The starting design is a helical minibinder of 80 residues, and its target is a Labilibaculum sensor of an ECF-type sigma factor, possibly just one domain of it.

Target: MKQILIILTLVIAFSHSSTAQERGHGMHDHMSEKFAAQKISFITQKLELTPDEAQVFWPLYNELEKKKSENREQAKILFRKLRSSSEGLSDKELGVLSDELIEIKLQDANLQKEYHLKFKKVLSAKKILTLYHTEKQFQSMLLKQIKERGRHQHDEQE

Starting binder: MALTQEELYRKLARLVAFEFGIEDYDLEDEDFQDILDSIIKAFAGGDEDEFVEWLMENYDLDEERAREFARDIRDVLSGS

Predicted structure:
């Protein structure tokens, strides 16, 4: 539970003490920060993590999430290049971008495999499969909350 | 070149997924579709500054992030 308390503290402190020294790199996934405590609580509960498991699991999970966020930012930049320049790009330039696209997909798959193997050293196979299911459940809950925010603040629609 | 509505929806979905950190999204998910439709309506309902303010209010984005997101959405929806 030490990681849960640290994350909650950092989220609150981040709004007040986020400085150039921290450099919140990658423009951070703002919504994921807002829901970080909920995600930790939800996963911990669903996996029934023991204290020993949680102590090793959460640093690994947080490390993976950071690397996935970096890959996501790289992909966003690539797709921005494709949108803004596709009409003026030569076949050679498009070839380079197509190579980058495949490399990003490979990086993401390799990340998932690497951390899956690390999770196997900490968690039972049942808990790992529960993790992957729970992540999908949390994403559904997240989508519902995002949808509801749009409705509550949508007073300007015709 | 005019994009099909399905192609526009796919490009917008990818962009929204990047912003919210959504993985393996399903375009048939009704909650996701509702989010995309709300963004499209908000984009069509005003100029870019108004849309930026809407993004900031509805998704708690800071101004720099909201402007980046808004520009990307404009590029997708307007065909650049």
């Amino acid at each position: 539970m030490k990681q849960i308390l640290i994350i909650l503290t950092l989220v609150i402190a981040f709004s007040h003490s986020s400085t150039a020294q921290e450099r919140g790199h990658g423009m951070h996934d703002h919504m994921s920060e807002k829901f970080a405590a909920q995600k930790i609580s939800f996963i911990t509960q669903k996996l029934e993590l023991t204290p020993d498991e949680a102590q090793v699991f959460w640093p690994l999970y947080n490390e993976l999430e950071k690397k996935k966020s970096e890959n996501r930012e790289q992909a966003k930049i690539l797709f921005r290049k494709l949108r803004s320049s596709s009409e003026g790009l030569s076949d050679k330039e498009l070839g380079v971008l197509s190579d980058e696209l495949i490399e990003i997909k490979l990086q993401d798959a390799n990340l998932q495999k690497e951390y899956h193997l690390k999770f196997k050293k900490v968690l039972s196979a049942k808990k790992i499969l529960t993790l992957y299911h729970t992540e999908k459940q949390f994403q559904s809950m997240l989508l519902k909350q995002i949808k509801e925010r749009g409705r509550h603040q949508h007073d300007e629609q015709e | 070149m005019a994009l099909t509505q399905e192609e526009l929806y796919r490009k917008l979905a990818r962009l929204v997924a990047f912003e919210f950190g959504i993985e393996d999204y399903d375009l048939e998910d009704e909650d996701f579709q509702d989010i995309l439709d709300s963004i499209i309506k908000a984009f069509a309902g005003g100029d870019e500054d108004e849309f930026v303010e809407w993004l900031m209010e509805n998704y708690d984005l800071d101004e720099e992030r909201a402007r980046e997101f808004a520009r990307d959405i404009r590029d997708v929806l307007s065909g650049s």

Nothing here is measured in a lab: structures and outcomes alike are computed. The binder's helices 1 and 4 face the target's helical stretch from Arg72 to Arg83. The loop after helix 1, along with helices 2 and 3, meets a second stretch from target Gln139 to His154. Both surfaces mix hydrophobic and basic side chains. Each step makes swaps in the baseline, the best binder so far.

Q: For step 1, is a variant with p.Asp24Tyr, p.Tyr25Leu and p.Glu57Tyr worth synthesizing for tighter binding?

A: Probably not; predicted binding looks unchanged, and the baseline stays. All three positions start at the fringe of the interface. Tyr24 now rests against target Lys136 and Gln139, with a backbone hydrogen bond to the latter. Tyr57 leans on target Gln153, while Leu25 has no lasting contact. The added contacts bring no net benefit.

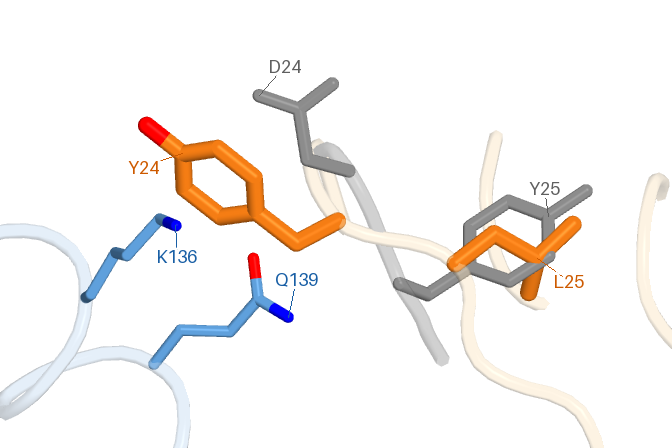
Binder swaps p.Asp24Tyr and p.Tyr25Leu near target Lys136 and Gln139, with old side chains gray, new ones orange and target residues blue. Dashes in these pictures mark polar contacts in a single prediction; only those that persist from model to model count as bonds in the text.

Q: In what direction, if any, would p.Phe18Gln with p.Asp29Trp move binding in step 2?

A: Sharply downward in the prediction, so both are dropped. Phe18, on helix 1, lies against target Arg72, Ala75, Lys76 and Phe79, whereas loop residue Asp29 only grazes target Leu143. The variant cannot be placed reliably. Polar glutamine may suit that largely hydrocarbon patch poorly, though the bulky tryptophan could also contribute.

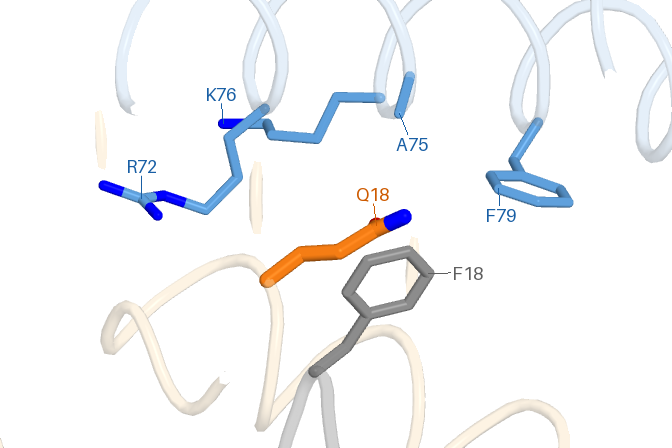
Binder p.Phe18Gln with target Arg72, Ala75, Lys76 and Phe79.

Q: Does step 3, combining p.Leu15Glu, p.Glu23Asn and p.Tyr25Arg, favour or disfavour binding?

A: It strongly disfavours predicted binding and is discarded. Loop residue Glu23 forms a salt bridge with target Lys68 and a backbone hydrogen bond to target Gln139; Leu15 and Tyr25 hardly reach the target. No dependable pose emerges. Asparagine cannot keep the salt bridge, but a new charge at 15 might equally disturb the binder's fold.

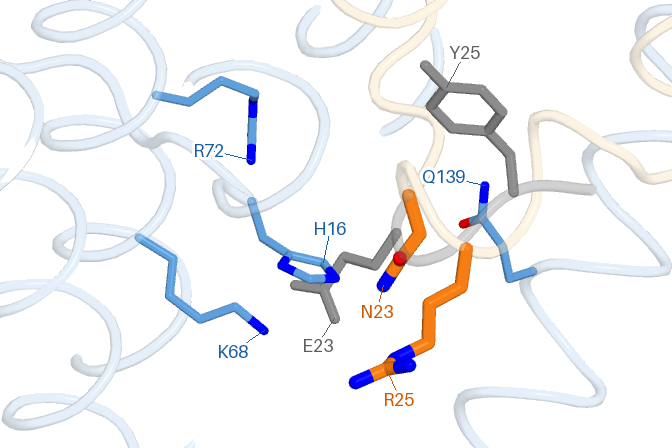
Binder p.Glu23Asn and p.Tyr25Arg with target His16, Lys68, Arg72 and Gln139.

Q: In step 4, do p.Phe18Glu and p.Asp34Tyr bring about stronger binding than the baseline's?

A: No, predicted binding weakens greatly, and neither is kept. The pair removes the ring beside target Phe79 and the helix 2 salt bridge from Asp34 to target Arg151, leaving the binder's placement uncertain. A second polar replacement hints that position 18 needs hydrophobic character despite its basic neighbours, though neither replacement comes alone.

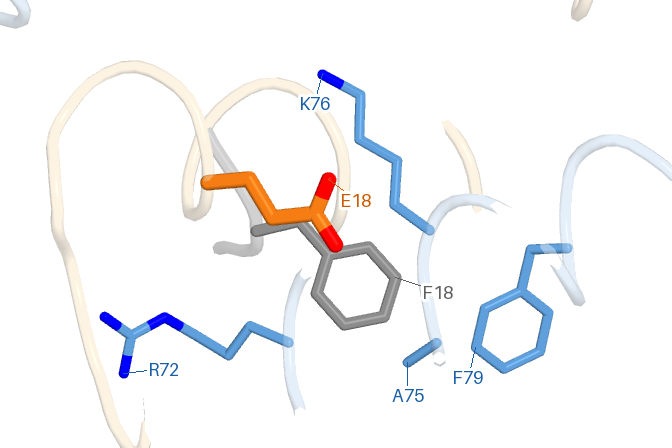
Binder p.Phe18Glu with target Arg72, Ala75, Lys76 and Phe79.

Q: Does step 5, p.Asp31Tyr with p.Asn58Tyr, merit synthesis for tighter binding?

A: No, it is predicted to bind worse, so the baseline holds. Tyr31 on helix 2 still touches target Leu143, Lys144 and Lys147 but gives up aspartate's salt bridge to Lys147. Tyr58 on helix 3 preserves the contacts with target Arg149 and Gln153. The binder shifts, and its Asp60 loses salt bridges to target Lys34 and Arg149. The larger rings may force a poorer fit.

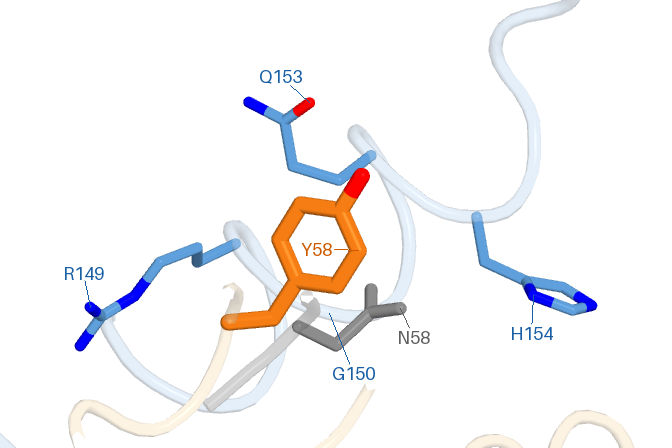
Binder p.Asn58Tyr with target Arg149, Gly150, Gln153 and His154.

Q: Which way, if any, would p.Lys41Tyr and p.Glu68Ile move binding in step 6?

A: Far downward, as modelled, and both are rejected. Lys41 on helix 2 merely brushes target His154, but Glu68 on helix 4 pairs with target Lys76 and Arg80. The variant has no reliable pose. Losing that acid is a plausible cause, although the tyrosine is not tested separately.

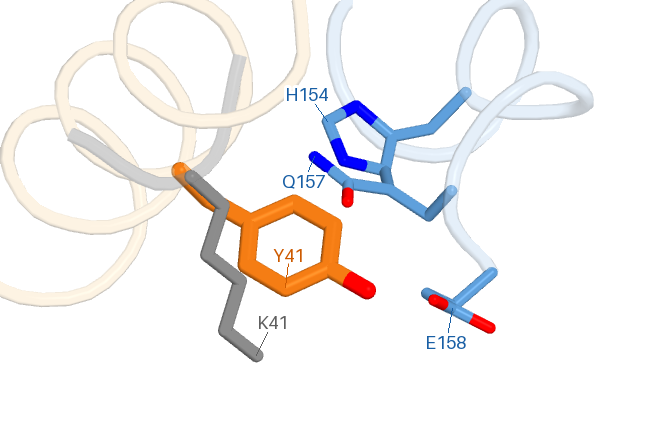
Binder p.Lys41Tyr, laid onto the earlier design's pose, with target His154, Gln157 and Glu158.

Q: Is binding favoured or disfavoured by step 7, p.Phe20Tyr with p.Ser80Gly?

A: Neither, by prediction, so the baseline stands. On helix 1, Tyr20 retains phenylalanine's contact with target Ile146 and trades target Met31 for Phe35. The added hydroxyl seems tolerated. The binder's terminal residue only skims target Arg83, as serine or glycine.

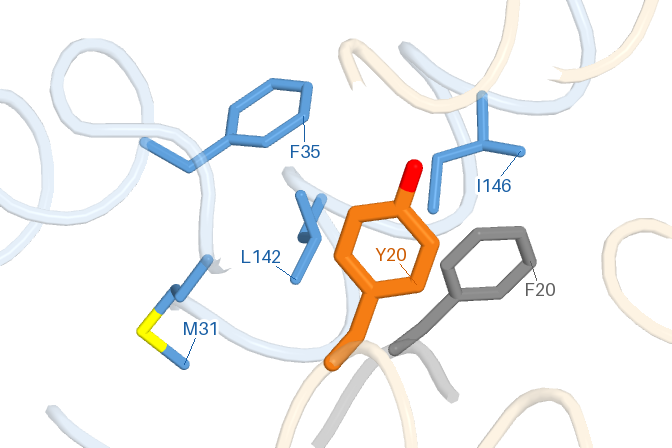
Binder p.Phe20Tyr with target Met31, Phe35, Leu142 and Ile146.

Q: In step 8, do p.Phe18Leu and p.Asp60Gly strengthen binding over the baseline?

A: Yes, stronger binding is predicted, and this variant becomes the baseline. Leu18 keeps the contacts with target Arg72, Ala75, Lys76 and Phe79 and adds a backbone hydrogen bond to Arg72. Loop residue 60 loses its salt bridges to target Lys34 and Arg149 and its backbone bond to target His30. The binder resettles, also losing the bridge from its Glu68 to target Lys76. A smaller hydrophobe or a more flexible loop may improve the seating; the credit cannot be divided.

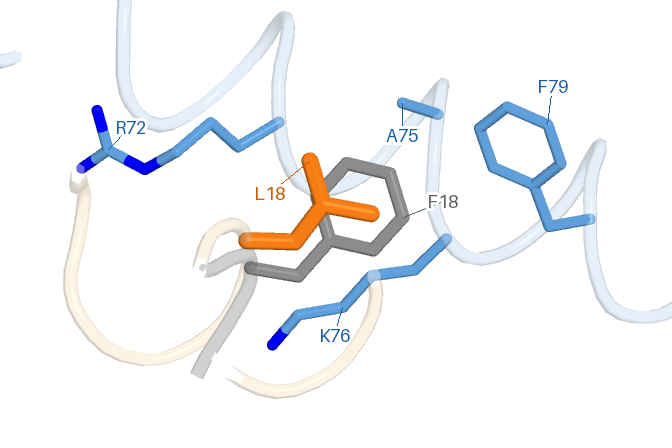
Binder p.Phe18Leu with target Arg72, Ala75, Lys76 and Phe79.

Q: For tighter binding, is step 9's combination of p.Ile22Lys, p.Asp24Arg and p.Gly60Lys worth making?

A: No, it is expected to bind far worse and is set aside. In the baseline's loops, Ile22 nestles against target Gln139 and Leu143, Asp24 now pairs with target Lys136, and Gly60 makes little contact. The variant finds no convincing position. Three new positive charges probably suit this basic surface badly, and one also replaces a hydrophobic contact.

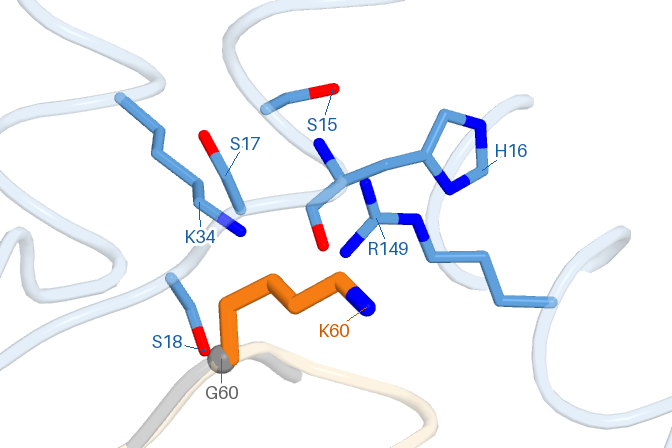
Binder p.Gly60Lys, laid onto the earlier design's pose, with target Ser15 to Ser18, Lys34 and Arg149.

Q: In what direction, if any, does step 10 move binding with p.Phe20Tyr, p.Phe32Ile and p.Ile35Val?

A: None; predicted binding stays put, as does the baseline. Tyr20 still meets target Ile146. On helix 2, Ile32 takes over phenylalanine's contact with target Leu143, while the shorter Val35 lets go of Leu143 but keeps Ile146 and Lys147. The pose adjusts, and this patch apparently accepts modestly smaller hydrophobes.

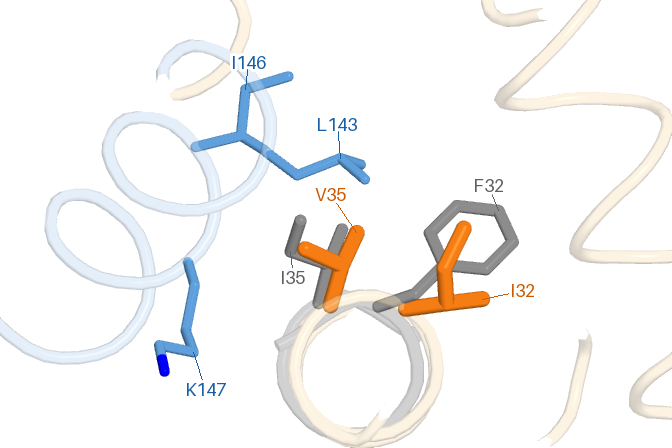
Binder p.Ile35Val and p.Phe32Ile with target Leu143, Ile146 and Lys147.

Q: Do p.Ser38Ile, p.Leu61Met and p.Ile73Val favour or disfavour binding in step 11?

A: They favour it in the prediction, and all three enter the baseline. Ser38 on helix 2 touches target Gly150 and makes a backbone hydrogen bond to His154; isoleucine instead spans target Lys147, Gly150 and Arg151. Glycine leaves room on a helix, which a branched hydrophobe can plausibly fill. As the binder shifts, Ile22 reaches target Ile146, Tyr59 hydrogen-bonds to that residue's backbone, and Asp34 pairs with target Lys147. Positions 61 and 73 make no sustained target contact but could contribute through the fold.

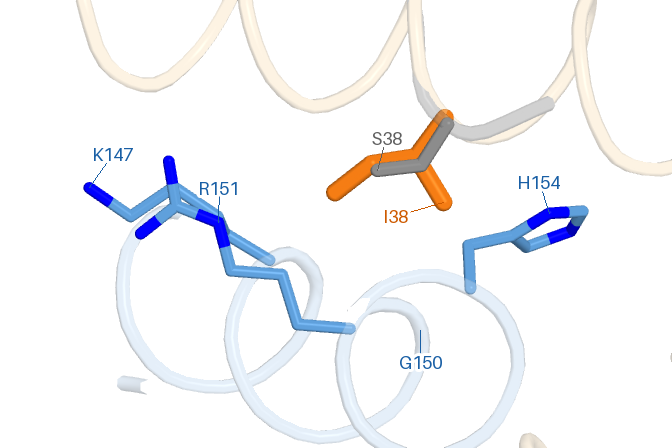
Binder p.Ser38Ile with target Lys147, Gly150, Arg151 and His154.

Q: Does step 12, p.Asp31Gln with p.Asp34Glu, yield stronger binding than the baseline?

A: No, predicted binding roughly matches the baseline, which remains. Gln31 replaces salt bridges to target Lys144 and Lys147 with packing on the first and a hydrogen bond to the second. Glu34 keeps the bridge to Lys147 but loses the one to target Arg151. Polar contacts and one remaining acid seem sufficient here.

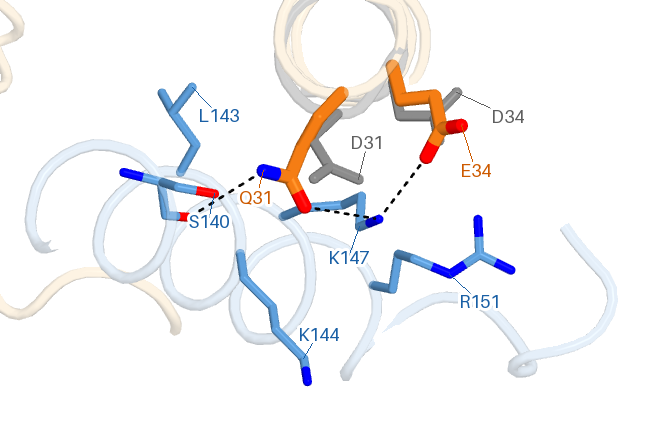
Binder p.Asp31Gln and p.Asp34Glu with target Ser140, Leu143, Lys144, Lys147 and Arg151.

Q: Is step 13, p.Lys41Pro with p.Glu64Phe, worth synthesizing for tighter binding?

A: Probably not; computed binding looks unchanged, so neither is adopted. Position 41 loses its faint touch on target His154, and position 64 on helix 4 has no stable partner before or after. Their marginal location may explain the tolerance, even for helix-breaking proline.

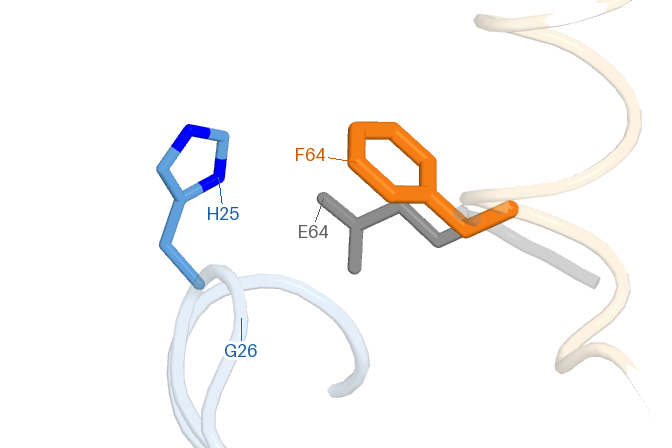
Binder p.Glu64Phe with target His25 and Gly26.

Q: Which way, if any, would p.Glu57Tyr and p.Asp72Asn move binding in step 14?

A: Downward, by prediction, and the baseline is retained. Asp72 on helix 4 bridges target Arg80 and Arg83, whereas neutral asparagine only touches and hydrogen-bonds to Arg83. Binder Val76 also slips off that arginine. Tyr57 has no persistent contact and is tolerated in step 1, so the lost charge is the likelier cause.

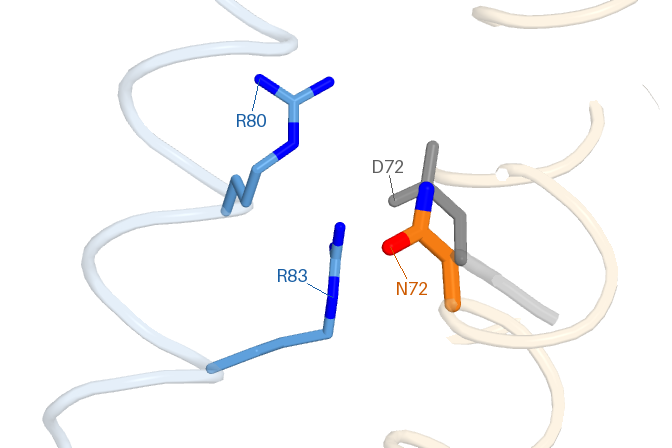
Binder p.Asp72Asn with target Arg80 and Arg83.

Q: Is binding favoured or disfavoured by p.Asn58His and p.Tyr59Leu in step 15?

A: Predicted binding is disfavoured, and the swaps are dropped. Tyr59 on helix 3 lies across target Ile146, Arg149 and Gly150, hydrogen-bonding to the backbones of Ile146 and Gly150. Leucine, with no ring or hydroxyl, scarcely reaches the target. His58 gains hydrogen bonds to target Arg149 and touches Gln153, apparently without compensating. It may itself be costly, since step 5 also puts a ring there.

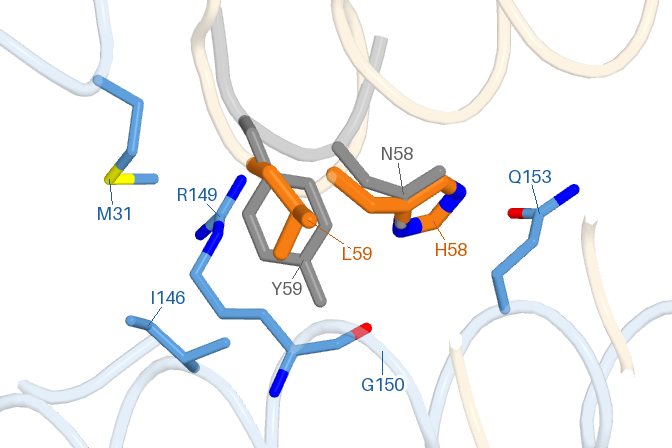
Binder p.Tyr59Leu and p.Asn58His with target Met31, Ile146, Arg149, Gly150 and Gln153.

Q: In step 16, do p.Glu19Lys and p.Ile35Trp bring about stronger binding?

A: No, modelled binding weakens greatly, and neither is kept. Glu19 on helix 1 pairs with target Lys76 in the baseline, and Ile35 fits against target Leu143, Ile146 and Lys147. No trustworthy pose remains. Lysine could repel Lys76, and tryptophan could overcrowd a site that accepts isoleucine or valine.

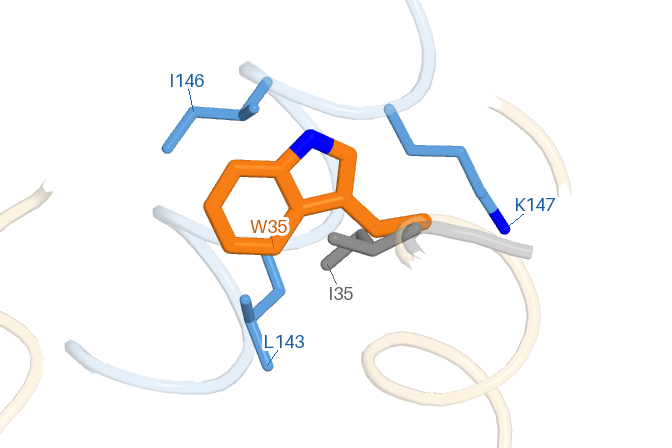
Binder p.Ile35Trp with target Leu143, Ile146 and Lys147.

Q: Does step 17, p.Trp54Asn with p.Val76Glu, merit synthesis for tighter binding?

A: Probably not; predicted binding is about the same, and the baseline stays. Asn54 on helix 3 gives up tryptophan's contact with target Gly150. Glu76 on helix 4 still lies against target Arg83 and adds a salt bridge to it. The loss and gain may cancel, or both may be minor.

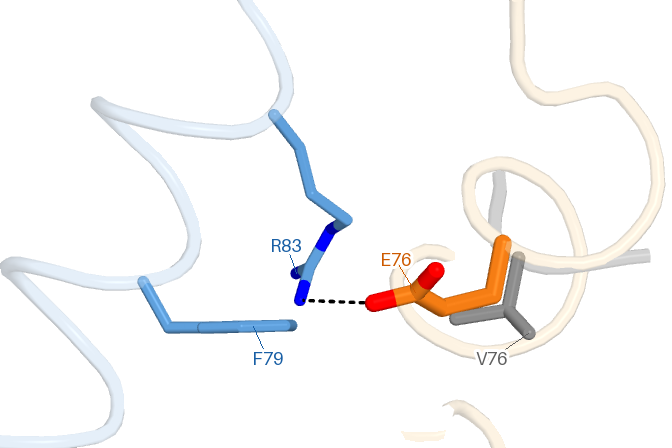
Binder p.Val76Glu with target Phe79 and Arg83, the old binder laid onto the new pose.

Q: In what direction, if any, would p.Glu23Asp and p.Glu57Asp move binding in step 18?

A: Neither way, as computed, so the baseline holds. Asp23 preserves the salt bridge to target Lys68 and the backbone bond to target Gln139, while position 57 loses only a glancing contact with target Gln153. Together with step 3, this suggests that charge matters more than length at 23.

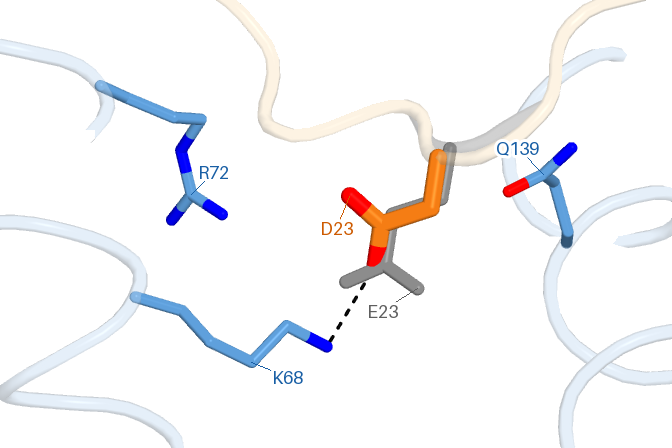
Binder p.Glu23Asp with target Lys68, Arg72 and Gln139.

Q: Does step 19, with p.Glu19Phe, p.Ile22Ala and p.Asp29Glu, favour or disfavour binding?

A: It strongly disfavours predicted binding and is discarded. Phe19 cannot form a salt bridge with target Lys76, and alanine offers little to replace Ile22 against target Gln139, Leu143 and Ile146. The change at peripheral position 29 is conservative. With no credible pose to inspect, either of the first two losses could be responsible.

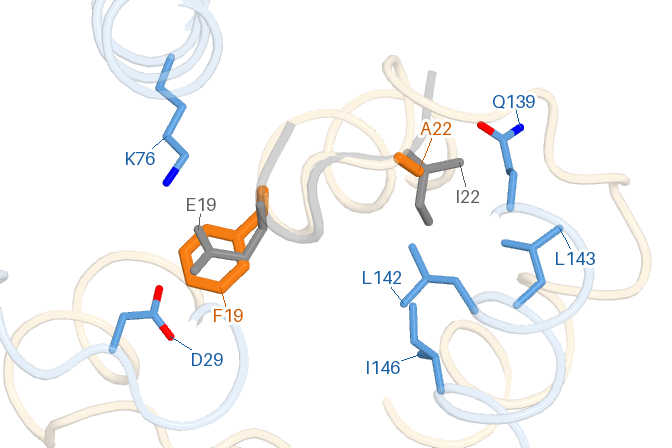
Binder p.Ile22Ala and p.Glu19Phe, laid onto the earlier design's pose, with target Asp29, Lys76, Gln139, Leu142, Leu143 and Ile146.

The best design overall comes from step 11 and carries p.Phe18Leu, p.Ser38Ile, p.Asp60Gly, p.Leu61Met and p.Ile73Val. Its predicted binding is far better than the start's, with a confidently modelled interface.

Final binder: MALTQEELYRKLARLVALEFGIEDYDLEDEDFQDILDIIIKAFAGGDEDEFVEWLMENYGMDEERAREFARDVRDVLSGS

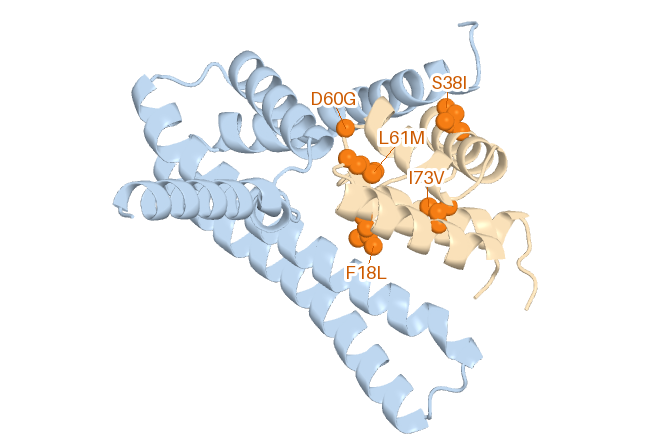
The whole final complex, target pale blue and binder pale orange, with side chains that differ from the start as orange spheres.

Since swaps always come in groups, preferences at single positions are inferences. The predictions favour a binder with hydrophobic contacts bordered by acids. Leucine at binder position 18 suits the patch beside target Phe79. Moderate hydrophobes at 22, 32, 35 and 38 cover the target helix from Leu143 to Arg151, joined by an aromatic ring at 20 and by Tyr59 with its hydrogen bonds to the target backbone. Glycine is favoured at 60.

Acids at binder positions 19, 23, 68 and 72 meet target Lys76, Lys68, Arg80 and Arg83, while an acid at 34 and an acid or glutamine at 31 serve target Lys147. The predictions argue against polar residues at 18, lysine or alanine at 22, tryptophan at 35, rings at 31 or 58, and leucine at 59. They also discourage removing the acids at 19, 23, 34, 68 and 72 or adding positive charge opposite this basic surface.